Designing a minibinder for the flagellar motor switch protein FliN

The target is FliN from Alphaproteobacteria, with the sequence: MNAMTPGAMTGAPMDSATPDLGAFGAISVRLSVEVGAVRMSLREVLALQVGSVHALDRRVDQPVDVLINDRLIARGEIVSIGDRFGVKLTEIVAGGLA

The starting binder has the sequence: GLDEEVRVTGFLPDPAEQESPRFRAAEEEARARARSLREDPEEAARVRRAAGADPDEITVHAYLDGDDALAWYLVDEDGRVFPLELRIRRVAS

Predicted starting complex, target first:
């Protein structure tokens, strides 16, 4: 009795009382929060060691990017939630799914 | 070859990974390093200069995550420390 049918009934037992991975608890998608990136040569990667510091392609006042399946859908700020880190959305990207 | 360019991207770990002992150990080490830099402004300035960072650019710091794997962390304006999950991709792909 595990067939998925229209009518969304099997999704309901995702138990709204249990914290899920954020805003998309009933839908199986890959959510990512990108803080920033840097380009470097493979030589530079192999030379990384404790104490190395790198500048990202983001400014300190720039929000982080929130992606679903690698598509930018929102931006936000990293927040502390108890002992965990989450993201508070501050902007929905216009046409983010288009 | 070793001149091949890659893009290293830092992501906030998902909630399940944040509960792992590995993440907790990384967070403690990153917090200690961040405290050390706050207490030594000349060293902090020196490391930013070595990275070529403009004053308003985000910087990340390399650390060992307890398994000899390098990882990054950043410190926000409020002094909170965020270990990052890294993904590496070839630029040409």
């Amino acid at each position: 009795m595990n067939a998925m049918t229209p009518g969304a009934m099997t999704g309901a037992p995702m138990d709204s009382a249990t914290p899920d991975l954020g805003a998309f608890g009933a839908i199986s998608v890959r959510l990512s929060v990108e803080v920033g990136a840097v380009r470097m040569s493979l030589r530079e990667v192999l030379a990384l060691q404790v104490g190395s510091v790198h500048a990202l392609d983001r400014r300190v006042d720039q929000p982080v990017d929130v992606l679903i399946n690698d598509r930018l859908i929102a931006r936000g700020e990293i927040v502390s939630i108890g002992d965990r880190f989450g993201v508070k959305l501050t902007e929905i990207v216009a046409g983010g799914l288009a | 070859g070793l001149d091949e360019e890659v893009r290293v991207t830092g992501f906030l770990p998902d909630p399940a990974e944040q509960e792992s002992p590995r993440f907790r150990a990384a967070e403690e080490e990153a917090r200690a390093r961040a405290r050390s830099l706050r207490e030594d402004p000349e060293e902090a300035a020196r490391v930013r200069r070595a990275a070529g960072a403009d004053p308003d650019e985000i910087t990340v710091h390399a650390y060992l995550d307890g398994d000899d794997a390098l990882a990054w962390y950043l410190v926000d304006e409020d002094g909170r420390v965020f270990p990052l999950e890294l993904r590496i991709r070839r630029v040409a792909s």

All structures and outcomes here are computed predictions, and none rests on a binding measurement.

The first candidate makes the mutation Arg7Lys in the binder's first strand, where arginine forms salt bridges with the target's Glu34 and Asp57 and rests against its Ala37. The calculation finds little difference, so the starting design remains the baseline, the best design so far. Lysine keeps only the Ala37 contact, suggesting that those salt bridges contribute little.

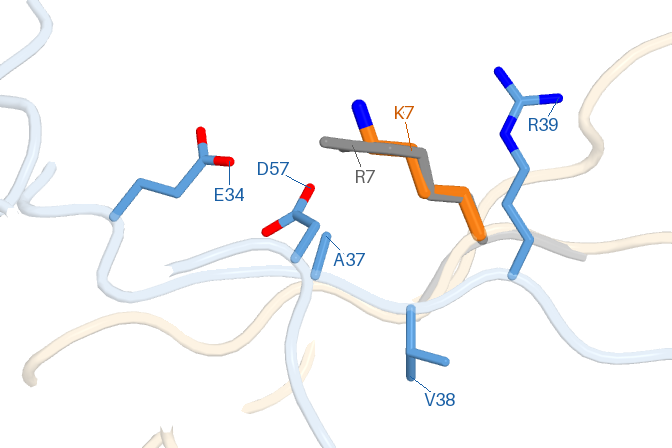
Arg7Lys near the target's Glu34, Ala37 and Asp57, with the old side chain gray, the new one orange and target residues blue. Here and below, any dashes link polar atoms that lie close in one sampled model; a bond that most other predictions lack is treated as absent in the text.

The next candidate combines Asp3Pro and Leu64Phe. The binder's loop residue Asp3 pairs with the target's Arg43, while Leu64, in the second strand, grazes the target's Val50. The pair is disfavored by the calculation. Phenylalanine reaches the target's Leu56 and Val60, but proline cannot form the salt bridge, and the binder's Leu2 also loses hold of Arg43. Loosening this end may outweigh the new packing.

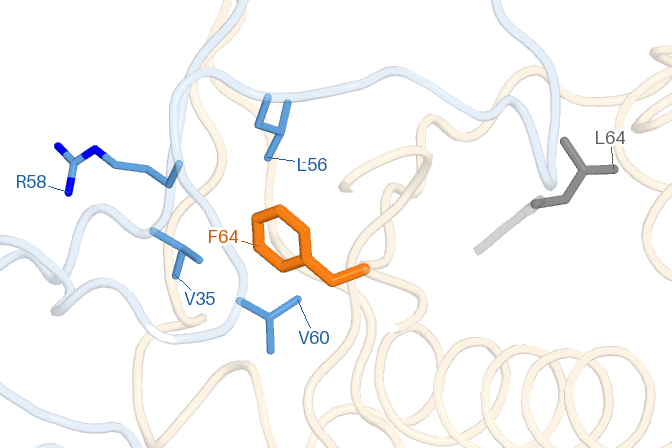
Leu64Phe near the target's Leu56 and Val60, with the old binder superimposed on the new pose.

Ala53Tyr and Glu77Gln alter binder loop residues that lightly brush the target's Ala55 and Val60, respectively. Together they are expected to hurt. Neither new side chain finds a lasting partner, and the binder's Asp56 and Ile58 lose backbone hydrogen bonds to the target, perhaps because their loop shifts.

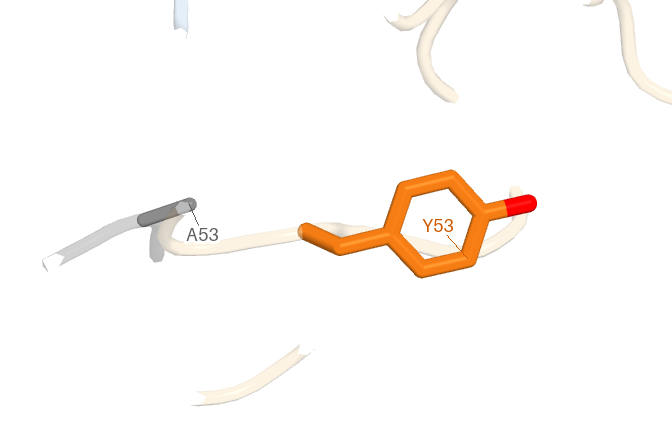
Ala53Tyr, with the old binder superimposed on the new pose and no target residue near enough to draw.

Glu4His and Glu57Trp also fall in loops. The binder's Glu4 makes a backbone hydrogen bond with the target's Leu42, and Glu57 skims the target from Ala55 to Val60. This candidate is far inferior by the score. No reliable pose emerges, so contacts cannot show which mutation is responsible.

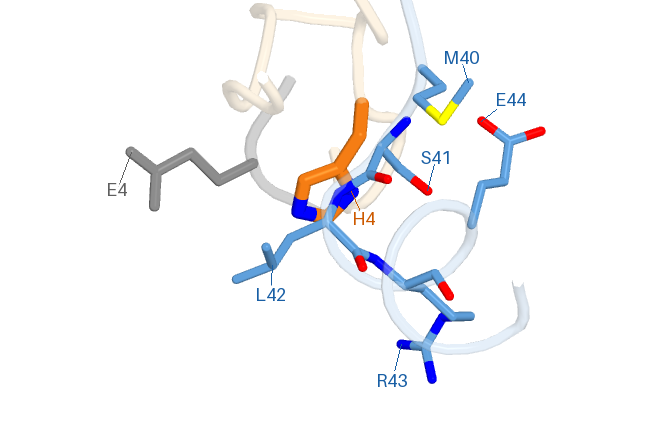
Glu4His near the target's Leu42 and Arg43, with the variant superimposed on the baseline's pose.

Glu27Leu is paired with Asp54Glu. The binder's Glu27, in the second helix, only just reaches the target's Phe85, and Asp54 has no consistent target contact. The calculation favors the pair, which becomes the baseline. Leucine lies against the target's Asp83 and Phe85, and the binder's Arg31 gains a salt bridge with Asp83, while Glu54 remains unengaged. Replacing a carboxylate with a nonpolar group plausibly suits a spot beside an acid and an aromatic ring, although neither mutation is tested alone.

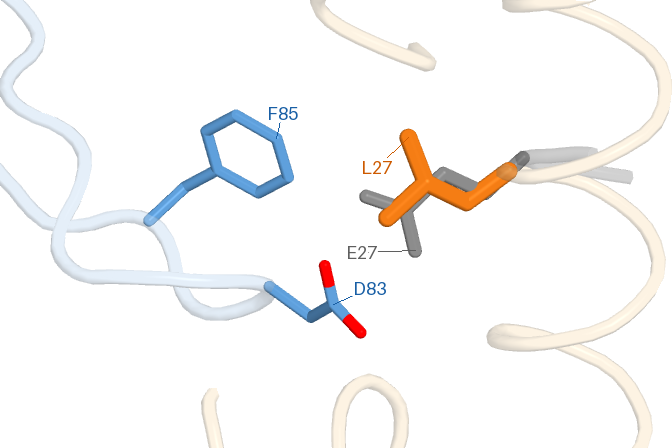
Glu27Leu beside the target's Asp83 and Phe85.

Leu27Glu takes away that leucine, and Val60Phe replaces a second-strand valine that bonds to the backbone of the target's His54 and contacts its His54 and Leu56. The result is inferior by the score. Phenylalanine keeps those contacts and adds the target's Val38, but Glu27 leaves Phe85, and the salt bridge from the binder's Arg31 disappears. This fits a preference for leucine at 27, though crowding at 60 could contribute.

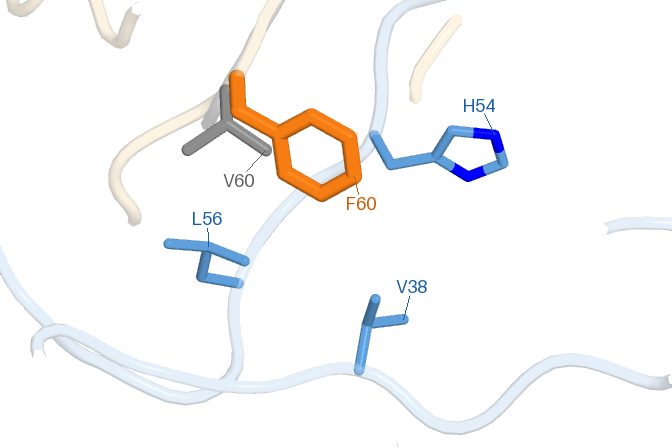
Val60Phe among the target's Val38, His54 and Leu56.

The following candidate carries Ala51Asn and Glu57Val. The binder's Ala51, in the third helix, sits against the target's Val53 and His54, and Glu57 against its Ala55. The calculation strongly disfavors the combination. Asparagine retains only Val53, valine makes glancing contacts, and the binder's Thr59 and Ala62 lose some packing. A larger residue at 51 may push the surfaces apart, but both replacements of Glu57 have also accompanied steep declines.

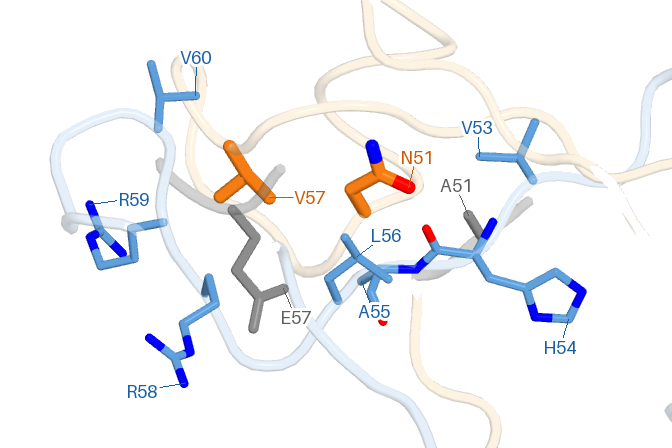
Glu57Val and Ala51Asn along the target's Val53 to Val60.

Thr59Val exchanges a hydroxyl for a methyl group in the binder's second strand, where threonine contacts the target's Val53 and His54. It is expected to hurt. Valine meets those residues only lightly, and the binder's distant Arg31 loses its salt bridge. Since the side chains have similar shapes, the hydroxyl probably helps seat this strand.

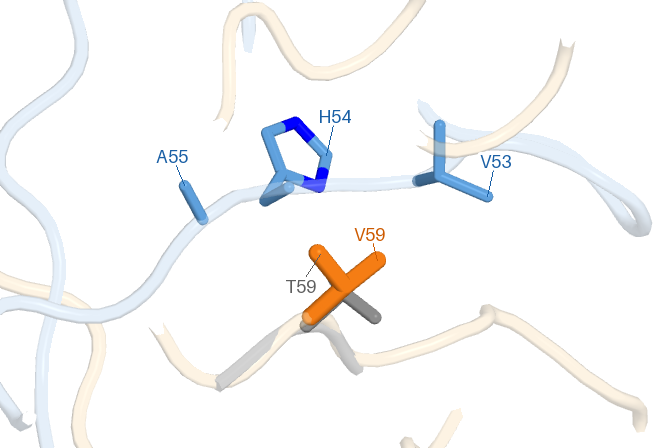
Thr59Val beside the target's Val53, His54 and Ala55.

Glu19Gln neutralizes a residue in the binder's first helix that forms a salt bridge with the target's Arg84. By the score, this candidate is inferior. Glutamine still lies against Arg84 but cannot pair with its charge, the likely cost. Elsewhere, the binder's Arg31 loses its bridge to the target's Asp83, while Arg87 gains one to the target's Asp70.

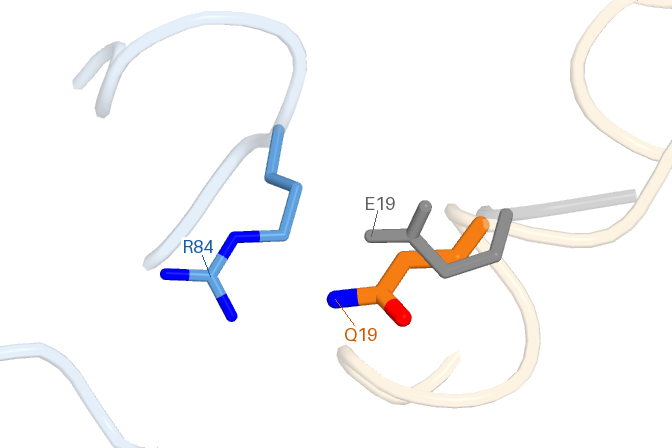
Glu19Gln next to the target's Arg84.

Val8Ile and Gln18Phe come together. The binder's Val8 bonds to the backbone of the target's Val38 and touches its Met40, while Gln18 rests on the target's Phe85 and hydrogen-bonds to its backbone. The pair is disfavored. Isoleucine preserves valine's contacts. Phenylalanine meets Arg84 and Phe85 but cannot supply the hydrogen bond, and the binder's Leu12 slips off Phe85, so the trouble may lie around that ring.

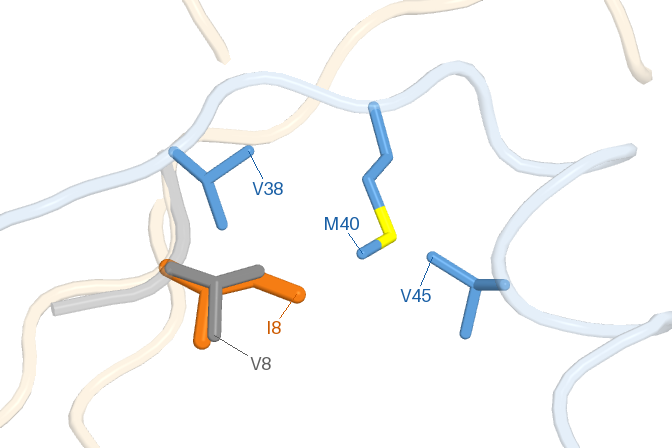
Val8Ile near the target's Val38, Met40 and Val45.

Ala62Phe enlarges a second-strand residue that bonds to the backbone of the target's Gly51 and Ser52, and Ile88Thr changes one at the fringe of the target's Val45. These mutations are expected to hurt. The ring adds the target's Met40, Leu48 and His54, yet the binder's Ile58 and Thr59 lose some packing, and Thr88 has no stable partner. The bulk may unsettle the strand, and extra contacts evidently do not guarantee a better design.

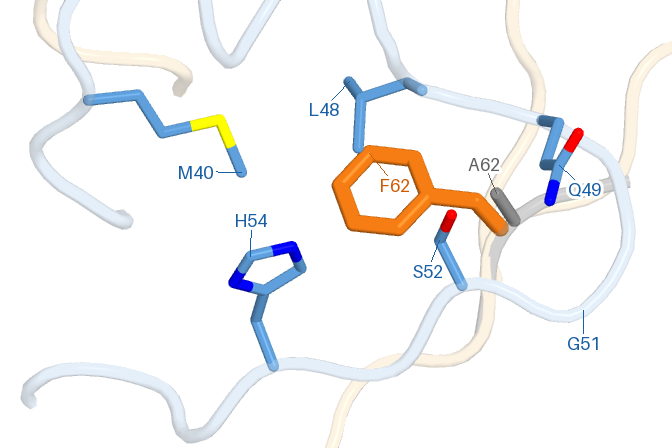
Ala62Phe among the target's Met40, Leu48, Ser52 and His54.

Next come Leu12Glu and Val60Gln. The binder's loop residue Leu12 bonds to the backbone of the target's Val33 and nestles among its Val33, Ile78, Phe85 and Gly86, while Val60 lies on the target's His54 and Leu56. The candidate is heavily disfavored, and its pose is too uncertain to interpret. Both mutations put polar groups into largely nonpolar surroundings, where shedding water is probably costly.

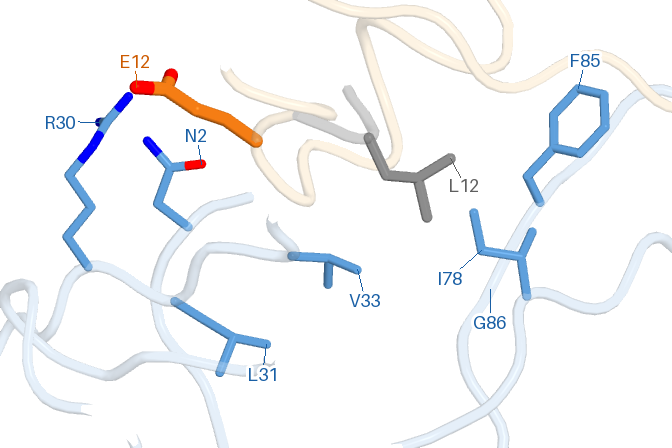
Leu12Glu near the target's Val33, Ile78 and Phe85, with the variant superimposed on the baseline's pose.

Arg31Tyr replaces the binder's helical salt-bridge partner for the target's Asp83, and Val91Arg changes a loop residue that grazes the target's Arg39. Together they are expected to hurt greatly. Tyrosine merely brushes the target's Phe85, and Arg91 makes no persistent contact. The lost charge pair and a new positive charge near Arg39 are both plausible causes.

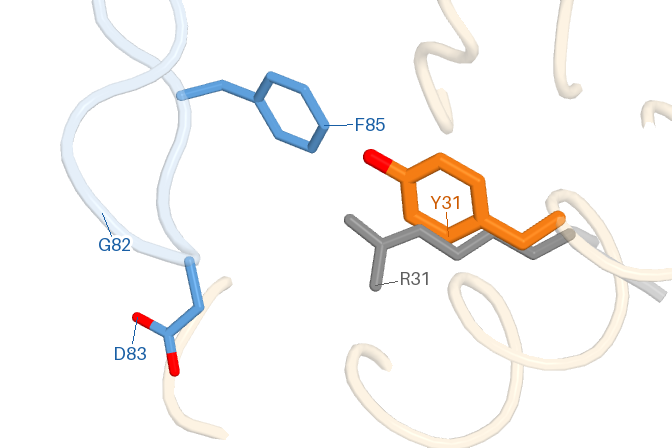
Arg31Tyr near the target's Asp83 and Phe85.

Leu12Val shortens the binder side chain lodged among the target's Val33, Ile78, Phe85 and Gly86, and Arg80Thr changes a strand residue lightly touching the target's Ile78 and Ser80. The score rates this candidate inferior. Valine no longer reaches Phe85 or Gly86, and threonine only skims Ser80. With the glutamate result, this suggests that position 12 needs both nonpolar character and length.

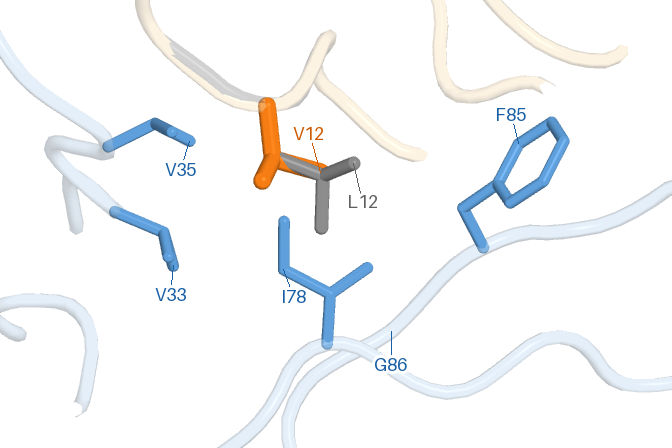
Leu12Val among the target's Val33, Ile78, Phe85 and Gly86.

Gly10Phe is combined with Ile88Val. The binder's Gly10, in the first strand, makes backbone hydrogen bonds with the target's Val35 and Gly36, and Ile88 is marginally in touch with the target's Val45. This candidate is superior by the score and becomes the baseline. Phenylalanine keeps the bonds and reaches the target's Leu56, while the binder's Trp72 moves from the target's Val38 and Leu56 toward its Leu48 and Ser52. Val88 stays marginal. The ring probably fills nonpolar space left open by glycine, though its effect is not isolated.

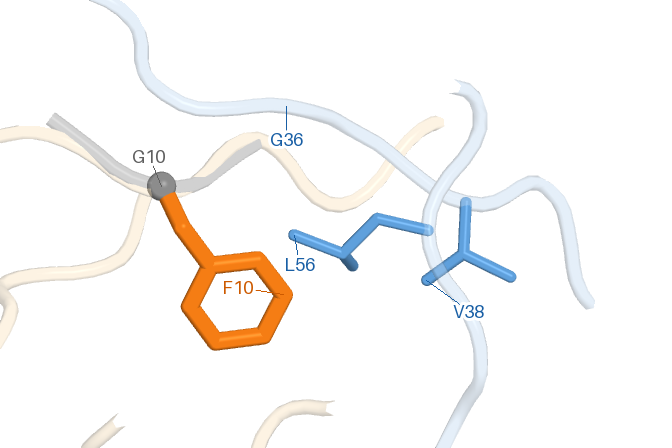
Gly10Phe near the target's Gly36, Val38 and Leu56.

Gln18Met accompanies another Val60Gln. The binder's Gln18 hydrogen-bonds to the backbone of the target's Phe85, and Val60 to that of the target's His54, each also making side-chain contact. The calculation disfavors this pair by a wide margin. Methionine still touches Phe85 and glutamine touches the target's Leu56, but both hydrogen bonds vanish. Both candidates with Gln60 fare very poorly, hinting that this site needs a nonpolar residue.

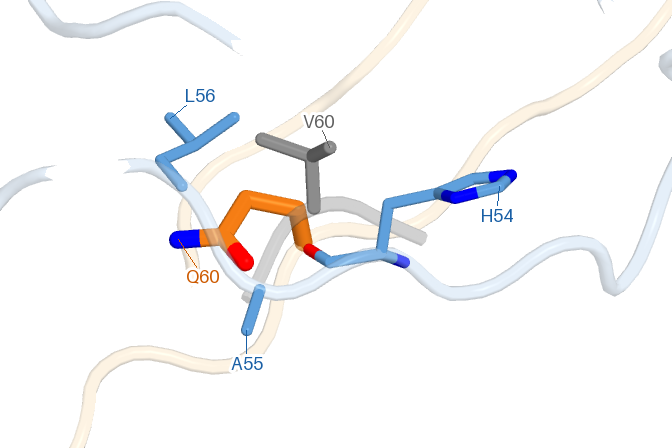
Val60Gln beside the target's His54, Ala55 and Leu56.

Trp72Met replaces a third-strand residue of the binder that covers the target's Leu48, Ser52 and His54. The mutation is expected to hurt. Methionine holds none of these contacts, probably because a slender, flexible chain cannot span the same surface as the broad indole ring.

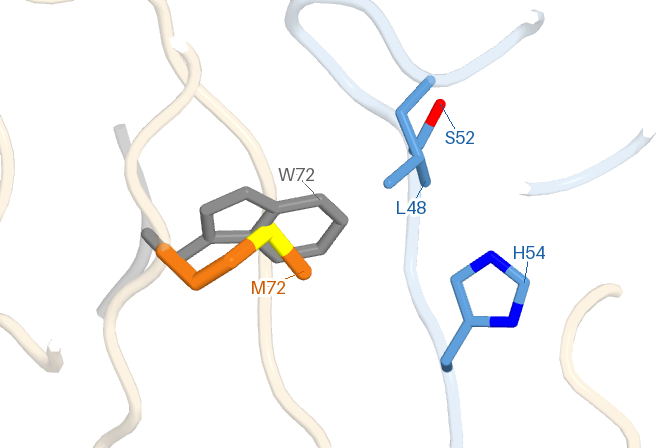
Trp72Met near the target's Leu48, Ser52 and His54.

Tyr63Met changes a second-strand residue of the binder that only brushes the target's Val50. The calculation favors it, and it joins the baseline. Methionine touches Val50 just as lightly, so the contacts do not explain the gain.

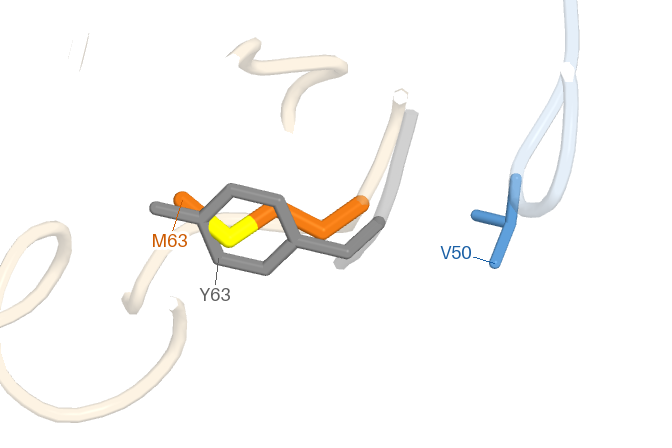
Tyr63Met next to the target's Val50.

Ala51Met and Glu54Val alter the binder's alanine against the target's Val53 and a loop residue with no regular partner. The outcome is far inferior by the score. Methionine still meets Val53, valine stays unengaged, and the binder's Arg24 loses packing against the target's Asp83. These changes explain little, but both larger residues at 51 have come with large declines, consistent with limited room.

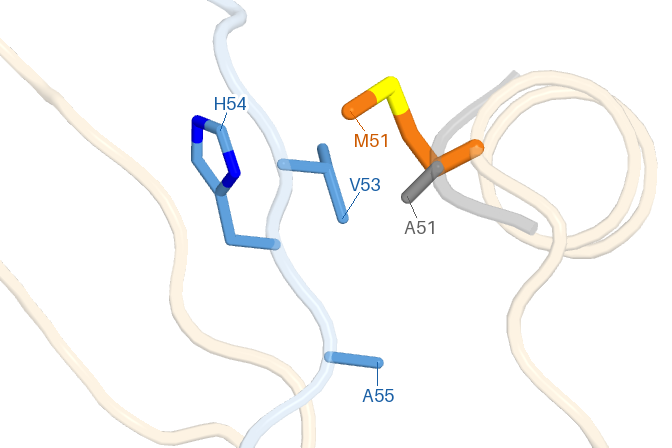
Ala51Met near the target's Val53, His54 and Ala55.

The best design is therefore the Tyr63Met candidate, which also carries Gly10Phe, Glu27Leu, Asp54Glu and Ile88Val. It is far superior to the start by the score, and its interface is predicted with confidence.

Its sequence is: GLDEEVRVTFFLPDPAEQESPRFRAALEEARARARSLREDPEEAARVRRAAGAEPDEITVHAMLDGDDALAWYLVDEDGRVFPLELRVRRVAS

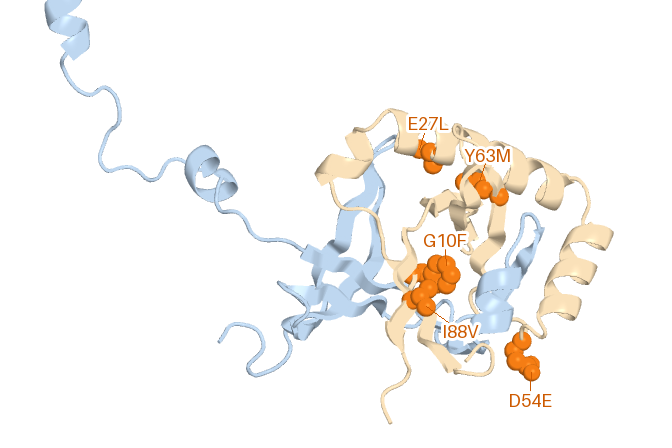
The final complex, with the target pale blue, the binder pale orange and side chains that differ from the start as orange spheres.

The predictions favor a binder whose first and second strands pair, backbone to backbone, with the target from Val33 to Met40 and from Gly51 to His54. Along these strands they favor phenylalanine at binder position 10 and valine at 60 against the target's Leu56, with threonine at 59. Nearby, a broad tryptophan at 72 covers the target's Leu48 and His54.

Around the target's Phe85, the preferred binder residues are leucines at 12 and 27 and a hydrogen-bonding glutamine at 18. Complementary charges flank them, with binder Glu19 facing the target's Arg84 and binder Arg31 facing its Asp83. Methionine is favored at 63, for unclear reasons.

The calculations argue against neutralizing Glu19 or replacing Thr59 with valine or Trp72 with methionine. Less certainly, since these mutations come in pairs, they discourage polar side chains at 12 and 60, a shorter one at 12, added bulk at 51 and 62, and the loss of Asp3 or Glu57.